# Changing a minibinder against a Streptomyces pyridoxamine 5'-phosphate oxidase family protein

The binder covered a surface made mostly of β-strands on its target, a pyridoxamine 5'-phosphate oxidase family protein from Streptomyces. Nonpolar side chains and threonines lay there among charged groups.

Target sequence: MVQNDAFRALDRQECLRLLAKVPVGRVVYTRQALPAVLPVNFVLDTDASVLLCTSAASELARAIDGVVVAFEGDELDPVTRSGWSVVVTGRAAVVTDSAEHERLSRSGPTSWMPMRDEVFVRITSEMVTGRELTGTRTTM

Starting binder, 65 residues: MTREEFLEEMSERMQKVLDSGSAKDAEEFLKILREKAKENGMSEEDVQIVALMFAVQAMMQGFLS

This is the structural model for those sequences.
């Protein structure tokens, strides 16, 4: 018998610590009244905002600038059936300050796909929640 | 109440709903969210921040369970 009562709510600090361990997450947003999900490389900035990188040719930056979005990161182990998922929601904004853009170009997120005209988007961490699944027992 | 207090309260309520896994409780949560936001003068953006959080967390819980 498998029991799945090991879900544990994570506090903000735990959530941010876990997010820092993975290089890819997913932006969840509305595109033409339908949900859209896009994997992105990201880092956390010092204020716990989510910084992601995309190209100027991409519709993502234009679609989410000034809009409330979600960002989800996780690490799941299918063998142990354990892991965590963290969600951040908040307003996304394209980084327009040139000094900030240059700083992010040096030390911010890097897309796994080549691109020439980097655009950075900041998602303010207005709300952060997460849940941890501690491995289920395989024998009872 | 402040915006921070509102978001924290909704987070706590949301966690209880996710713990129960009840579709009835999920529907009630979304109703309470809108009612509480109106009562406390929260913006539509504040409602979206919470509602989107709940939608994504609920999907992730369903995927894992």
């Amino acid at each position: 018998m498998v029991q799945n009562d090991a879900f544990r709510a994570l506090d903000r600090q735990e959530c941010l610590r876990l997010l820092a361990k993975v290089p890819v997450g997913r932006v969840v947003y509305t595109r033409q009244a339908l949900p859209a999900v896009l994997p992105v490389n990201f880092v956390l900035d010092t204020d716990a905002s989510v910084l992601l990188c995309t190209s100027a040719a991409s519709e993502l930056a234009r679609a989410i600038d000034g809009v409330v979005v979600a960002f989800e990161g996780d690490e799941l182990d299918p063998v142990t059936r354990s892991g965590w998922s963290v969600v951040v929601t908040g307003r996304a904004a394209v980084v327009t300050d040139s000094a900030e853009h240059e700083r992010l170009s040096r030390s911010g997120p890097t897309s796994w796909m080549p691109m020439r005209d980097e655009v950075f988007v900041r998602i303010t961490s207005e709300m952060v929640t997460g849940r941890e699944l501690t491995g289920t027992r395989t024998t009872m | 109440m402040t915006r921070e207090e509102f978001l924290e309260e909704m987070s706590e309520r949301m966690q209880k709903v996710l713990d129960s896994g009840s579709a009835k409780d999920a529907e009630e949560f979304l109703k309470i969210l809108r009612e509480k936001a109106k009562e406390n003068g929260m913006s539509e953006e504040d409602v979206q921040i919470v509602a989107l959080m709940f939608a994504v967390q609920a999907m992730m819980q369903g995927f894992l369970s």

The binder's third helix lay across the target's V68, V87, T89, M127 and T129 and reached F7 and L76. Its first helix formed salt bridges with the target's E126 and R131. All structures and effects on binding described here were computed, and none was measured. Each design was made from the current lead and compared with it, beginning with the starting binder.

## Q15H and L64M

Changing Q15H in the first helix and L64M in the third made the modelled interaction stronger. Like the glutamine, H15 touched the target's A9 and hydrogen-bonded to R131, but it also rested against that arginine. M64 kept the leucine's contacts with the target's F7 and L76 and added W84, plausibly because methionine is longer and more flexible. Either change could have been responsible, and both passed into the current lead.

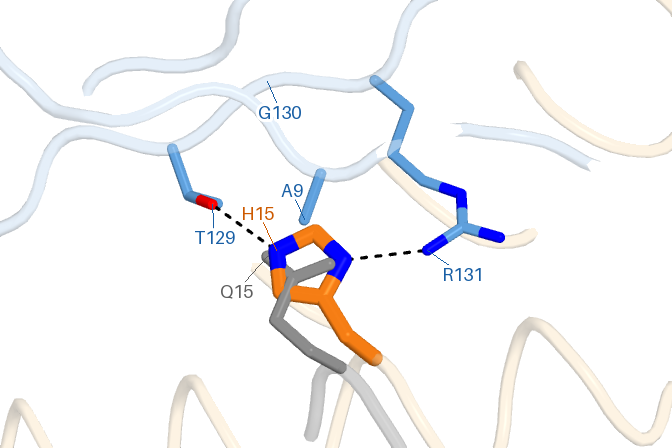
Q15H near the target's A9, T129 and R131, with the old side chain gray, the new one orange and target residues blue. Each close-up shows one of several predicted models, with close polar atoms joined by dashes; only those that persist from model to model count as bonds in the text.

## S11A, M53S and G62A

Predicted affinity was higher with S11A in the first helix and M53S and G62A in the third. The binder's M53 had spread over the target's V87 to T89 and M127 to T129. Serine retained the M127 contact and hydrogen-bonded to T129. Nearby, the binder's Q57 gained contact with the target's R131, while I49 lost a backbone hydrogen bond to the target's T89.

Position 11 only grazed the target before and after, and position 62 made no lasting contact, although alanine can stabilize a helix. The three changes were carried forward together, their contributions unseparated.

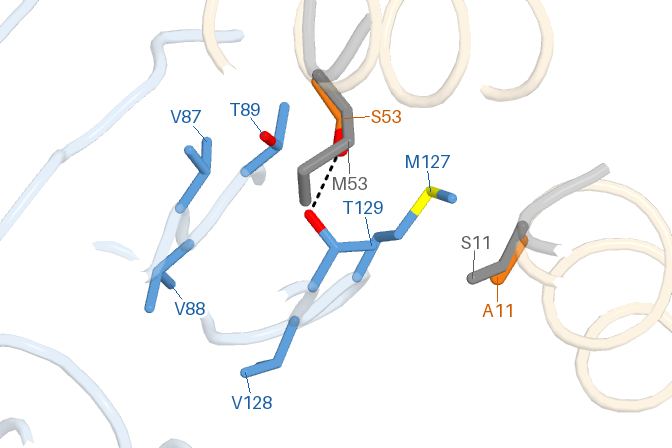
M53S and S11A with the target's V87 to T89 and M127 to T129.

## H15E and Q57F

The calculation strongly disfavored H15E in the first helix combined with Q57F in the third. E15 made a salt bridge with the target's R131. F57 lay against the target's V87 and T129 to R131, but its ring could not replace the glutamine's hydrogen bonds to the side chain and backbone of T129. The binder's M60 also lost the target's S85. Covering polar groups without pairing them may have outweighed the salt bridge, though neither change was tested alone or kept.

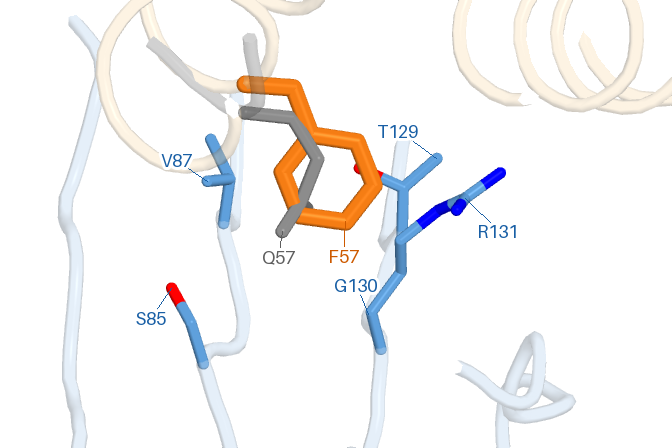
Q57F beside the target's V87, T129, G130 and R131.

## S53A, M60Y and F63I

With S53A, M60Y and F63I, all in the third helix, the modelled interface deteriorated sharply. Alanine lacked the hydroxyl that had bonded to the target's T129, and the binder's Q57 lost its bond to that residue's backbone. M60 had lain along the target's E72, D74 and S85, whereas the stiffer tyrosine only brushed E72 and S85. I63 gave up the phenylalanine's contact with the target's L76. The cost could not be assigned to any one loss, and the current lead stood.

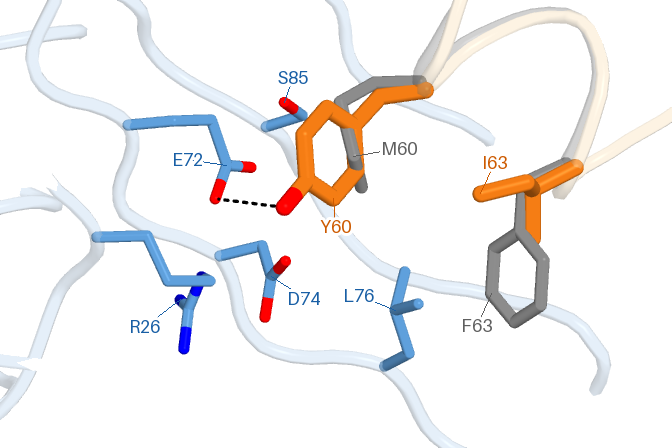
M60Y and F63I near the target's E72, D74, L76 and S85.

## E28K

E28K, in the second helix, left predicted affinity about the same. Neither side chain made a lasting contact with the target, which probably explained why reversing the charge mattered so little. The current lead kept glutamate.

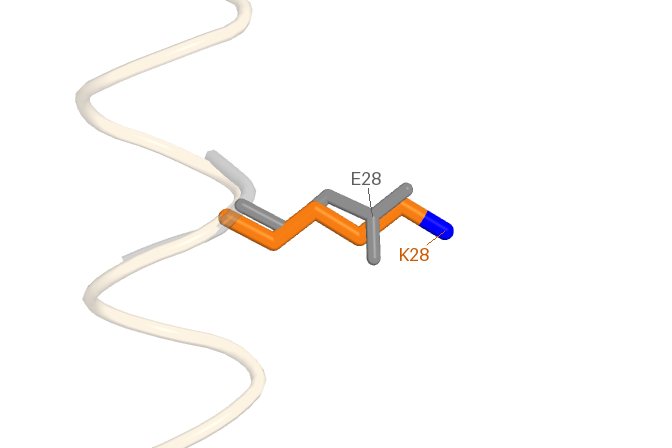
E28K, with no target residue close enough to be drawn.

## L7Y and V56F

The design carrying L7Y in the first helix and V56F in the third was much less likely to bind, by the model. Y7 leaned on the target's E126, which leucine had hardly reached. V56 had sat against the target's V28, E72 and V87, and phenylalanine traded E72 for A70. The binder's I49 gained the target's G90, and E45 no longer lay close to the like-charged E126. These contacts did not clearly explain the loss, although the larger rings may have disturbed the fit. Both changes were dropped.

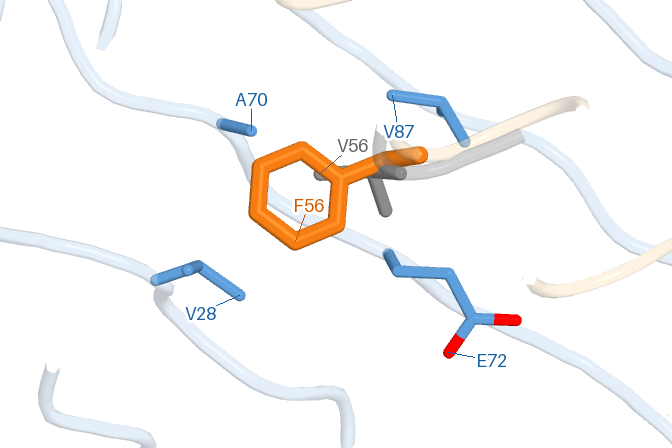
V56F among the target's V28, A70, E72 and V87.

## L18K, I49F and F63R

Combining L18K in the first helix with I49F and F63R in the third made the modelled interaction far weaker. The binder could not be placed reliably, so its new contacts were unknown. In the current lead, L18 had touched the target's R131, I49 had nestled among V68, T89, E126 and M127, and F63 had met L76. Lysine might have repelled the arginine, or phenylalanine crowded the isoleucine's site. None of the changes was retained.

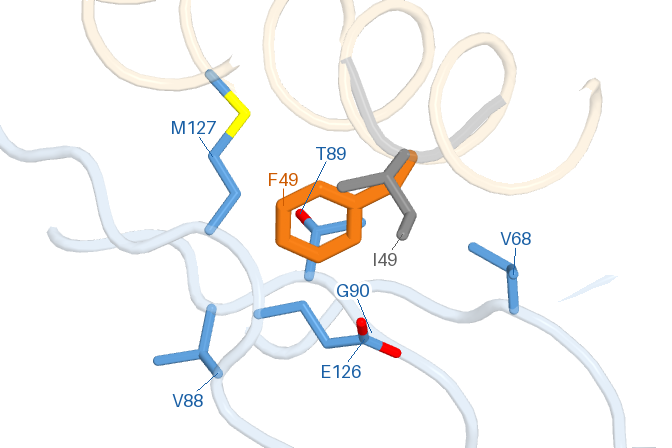
I49F laid onto the earlier design's pose, near the target's V68, T89, E126 and M127.

## Q48L

Predicted affinity was lower after Q48L in the third helix. Glutamine had only skimmed the target's V68, and leucine made fuller contact with it. Such a nonpolar pairing would ordinarily seem helpful, so the contacts did not explain the result. Glutamine stayed.

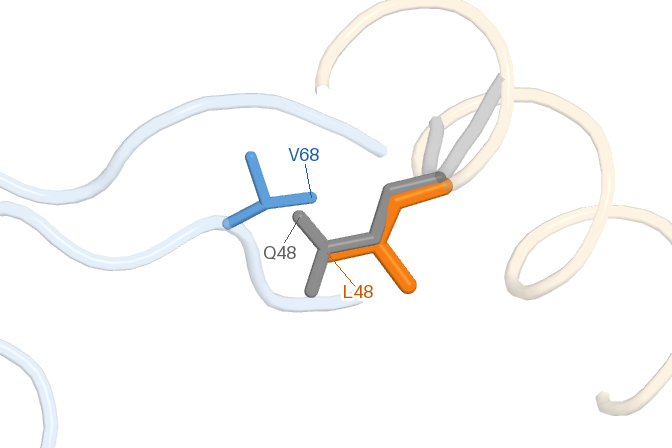
Q48L next to the target's V68.

## E45D, V56I and F63D

E45D, V56I and F63D, all in the third helix, were heavily disfavored by the calculation. No dependable binding arrangement emerged. The binder's E45 had touched the target's V68 and formed a salt bridge with R91, which the shorter aspartate might have struggled to reach. Isoleucine added bulk where V56 had met the target's V28, E72 and V87, and D63 put a charge where phenylalanine had met L76. Any of these could have contributed, and all were discarded.

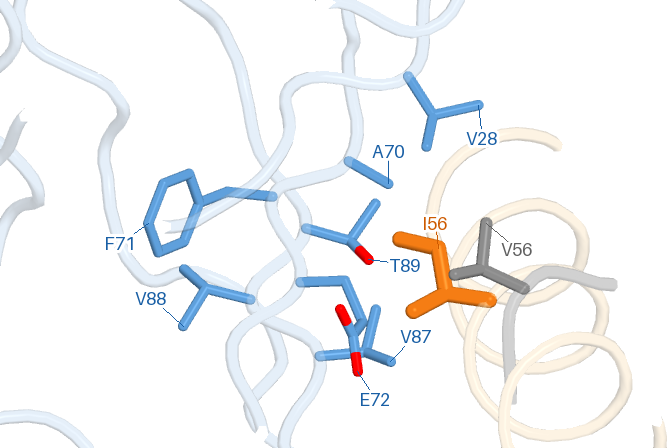
V56I laid onto the earlier design's pose, near the target's V28, A70, E72 and V87.

## E27K

The modelled interaction was essentially unchanged by E27K in the second helix. As at the neighboring position 28, neither glutamate nor lysine engaged the target consistently. The change was not kept.

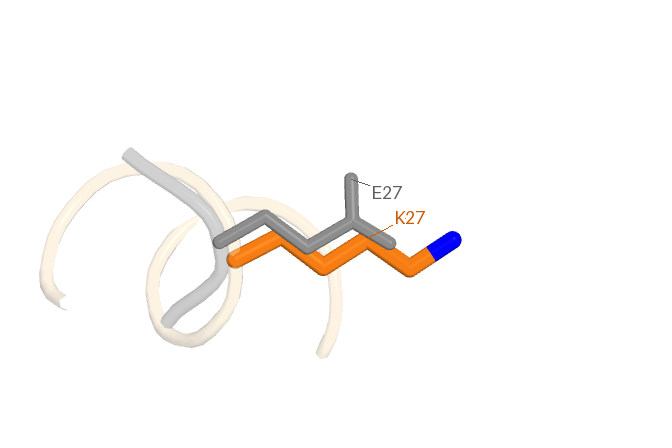
E27K, with no target residue near enough to appear.

## S53L

S53L, in the third helix, made predicted affinity much lower. Leucine covered the same target residues as the original methionine, V87 to T89 and M127 to T129, but lost the serine's hydrogen bond to T129. The binder's Q57 also lost its bond to the T129 backbone, while I49 exchanged packing against the target's T89 for a backbone hydrogen bond. This single change suggested that a small polar side chain suited the site better than broad nonpolar coverage. Serine remained.

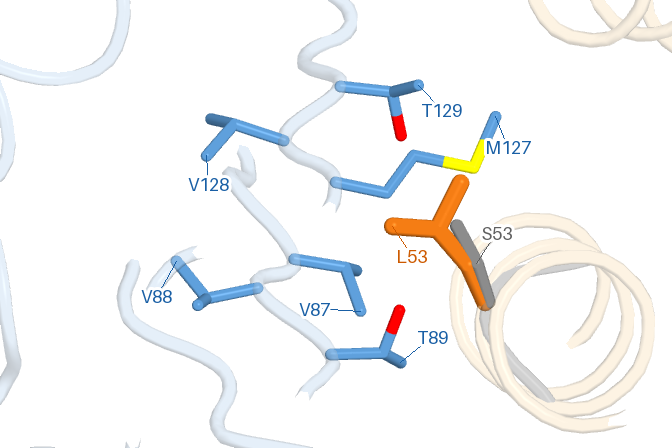
S53L against the target's V87 to T89 and M127 to T129.

## L18N

The modelled interface deteriorated greatly with L18N in the first helix. Leucine had rested against the target's R131, whereas asparagine scarcely reached it. Arginine offers a hydrocarbon stem and a flat face as well as a charge, and a nonpolar neighbor probably suited those surfaces better. The current lead kept leucine.

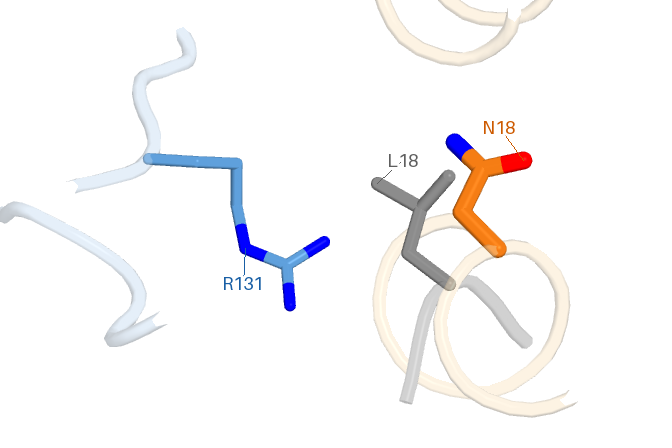
L18N beside the target's R131.

## F63A

F63A, near the end of the third helix, was favored by the calculation. Alanine gave up the contact with the target's L76, and the binder's H15 stopped resting against the target's R131 while still hydrogen-bonding to it. These losses did not explain the gain. They did suggest that losing the L76 contact was not in itself what had hurt the earlier designs changed at position 63. This design became the current lead.

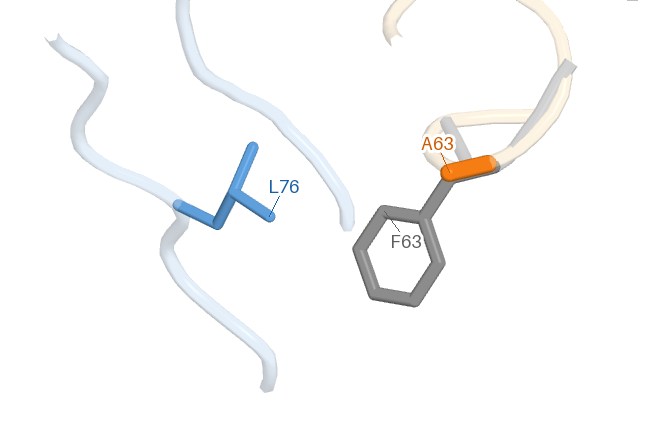
F63A near the target's L76.

## S65W

By the model, S65W at the binder's C-terminal tip made binding less likely. Serine had lightly touched the target's V2 and F7, and tryptophan settled against F7. The binder's H15 regained its packing with the target's R131, while M14 lost the target's M127. The bulky ring may have shifted the binder slightly, but the contacts gave no clear cause. Serine was retained.

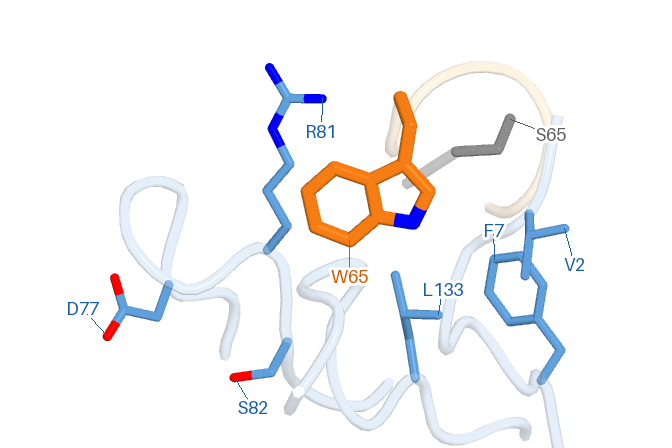
S65W near the target's V2, F7 and L133.

## S53L with A63 in place

S53L, now made in a third helix carrying A63, again left the modelled interaction far weaker. Leucine spread over the same target strands and gave up the hydrogen bond to T129. The binder's I49 made the same exchange at the target's T89, and M14 lost the target's M127. Serine stayed, its predicted advantage having held in both backgrounds.

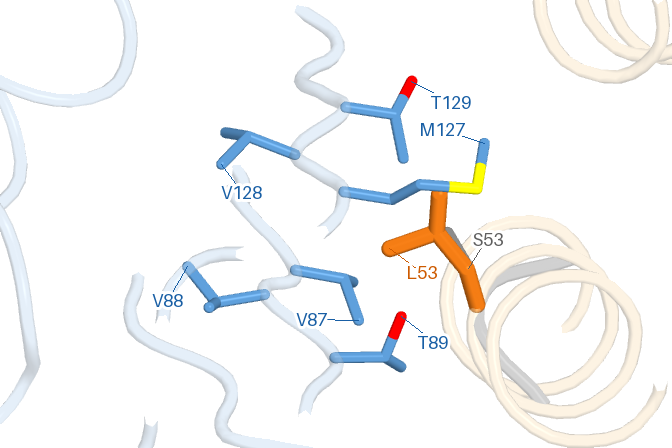
S53L with the target's V87 to T89 and M127 to T129.

## L18I and D19S

Predicted affinity was lower with L18I and D19S together in the first helix. Isoleucine preserved the contact with the target's R131, but serine replaced the aspartate's salt bridge to it with a hydrogen bond. Losing the charge pair was a plausible cause, although the isoleucine's different shape could also have mattered. Neither change was adopted.

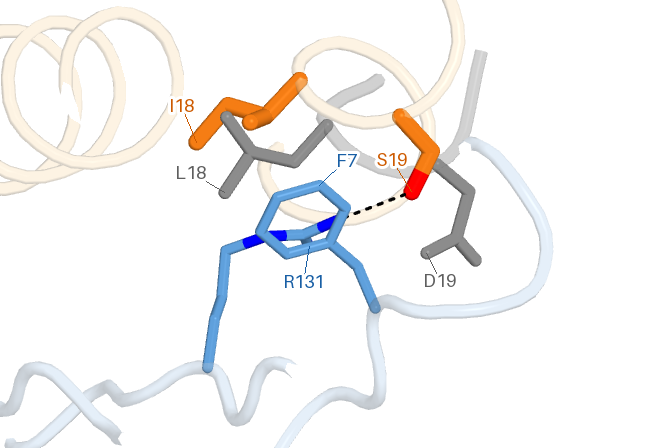
D19S and L18I near the target's F7 and R131.

## H15N

H15N, in the first helix, made no appreciable difference to predicted affinity. Asparagine still touched the target's A9 and hydrogen-bonded to R131, though the histidine's additional backbone bond to that residue disappeared. That bond therefore seemed dispensable. The current lead kept histidine.

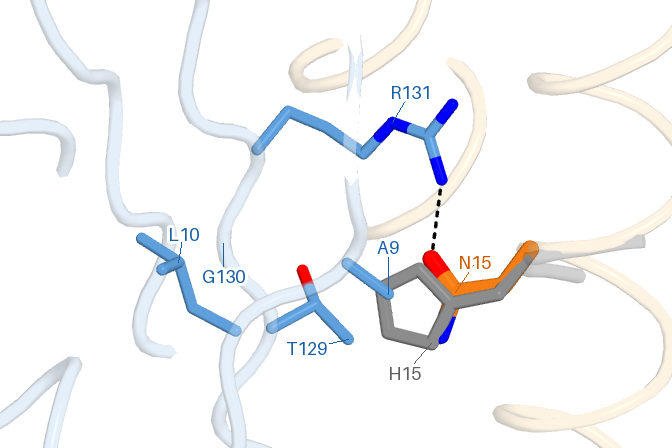
H15N near the target's A9, L10 and R131.

## The resulting binder

The best design overall carried S11A, Q15H, M53S, G62A, F63A and L64M. Its predicted affinity was much higher than that of the starting binder, and its interface was modelled with confidence.

Final sequence: MTREEFLEEMAERMHKVLDSGSAKDAEEFLKILREKAKENGMSEEDVQIVALSFAVQAMMQAAMS

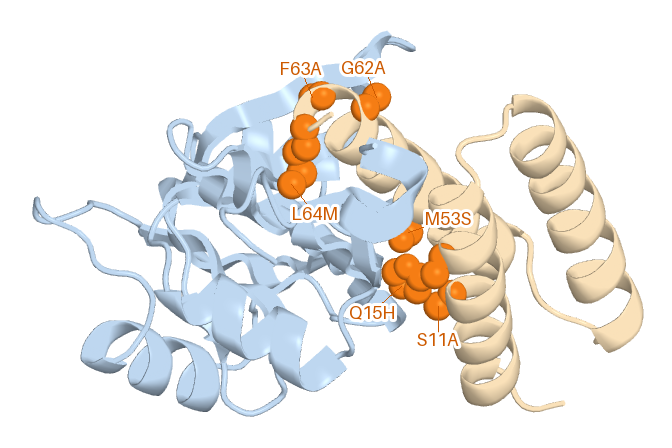
The whole final complex, with the target pale blue, the binder pale orange and side chains that differ from the start as orange spheres.

## What this target wants from a binder

The predictions favored hydrogen-bonding partners for the target's T129, supplied by a small serine at binder position 53 and glutamine at 57. Around the target's R131, they favored nonpolar leucine at binder position 18, a hydrogen-bonding histidine or asparagine at 15 and, less certainly, a negative charge at 19.

Aliphatic binder residues I49, V50, L52 and V56 covered the central strands, M60 lay along the target's E72, D74 and S85, and M64 reached its F7, L76 and W84. The binder's R3 and E45 paired with the target's E126 and R91, and Q61 hydrogen-bonded to R131. None of these binder residues was changed alone, so their individual importance remained uncertain.

Among single changes, the predictions argued against leucine at binder positions 48 and 53, asparagine at 18 and tryptophan at 65, and they preferred alanine to phenylalanine at 63. New aromatic rings at 7, 49, 56, 57 and 60 were disfavored only in combinations. Charge reversals at 27 and 28 were tolerated. On this surface, the calculation tended to reward well-placed polar partners and modest side chains over added bulk.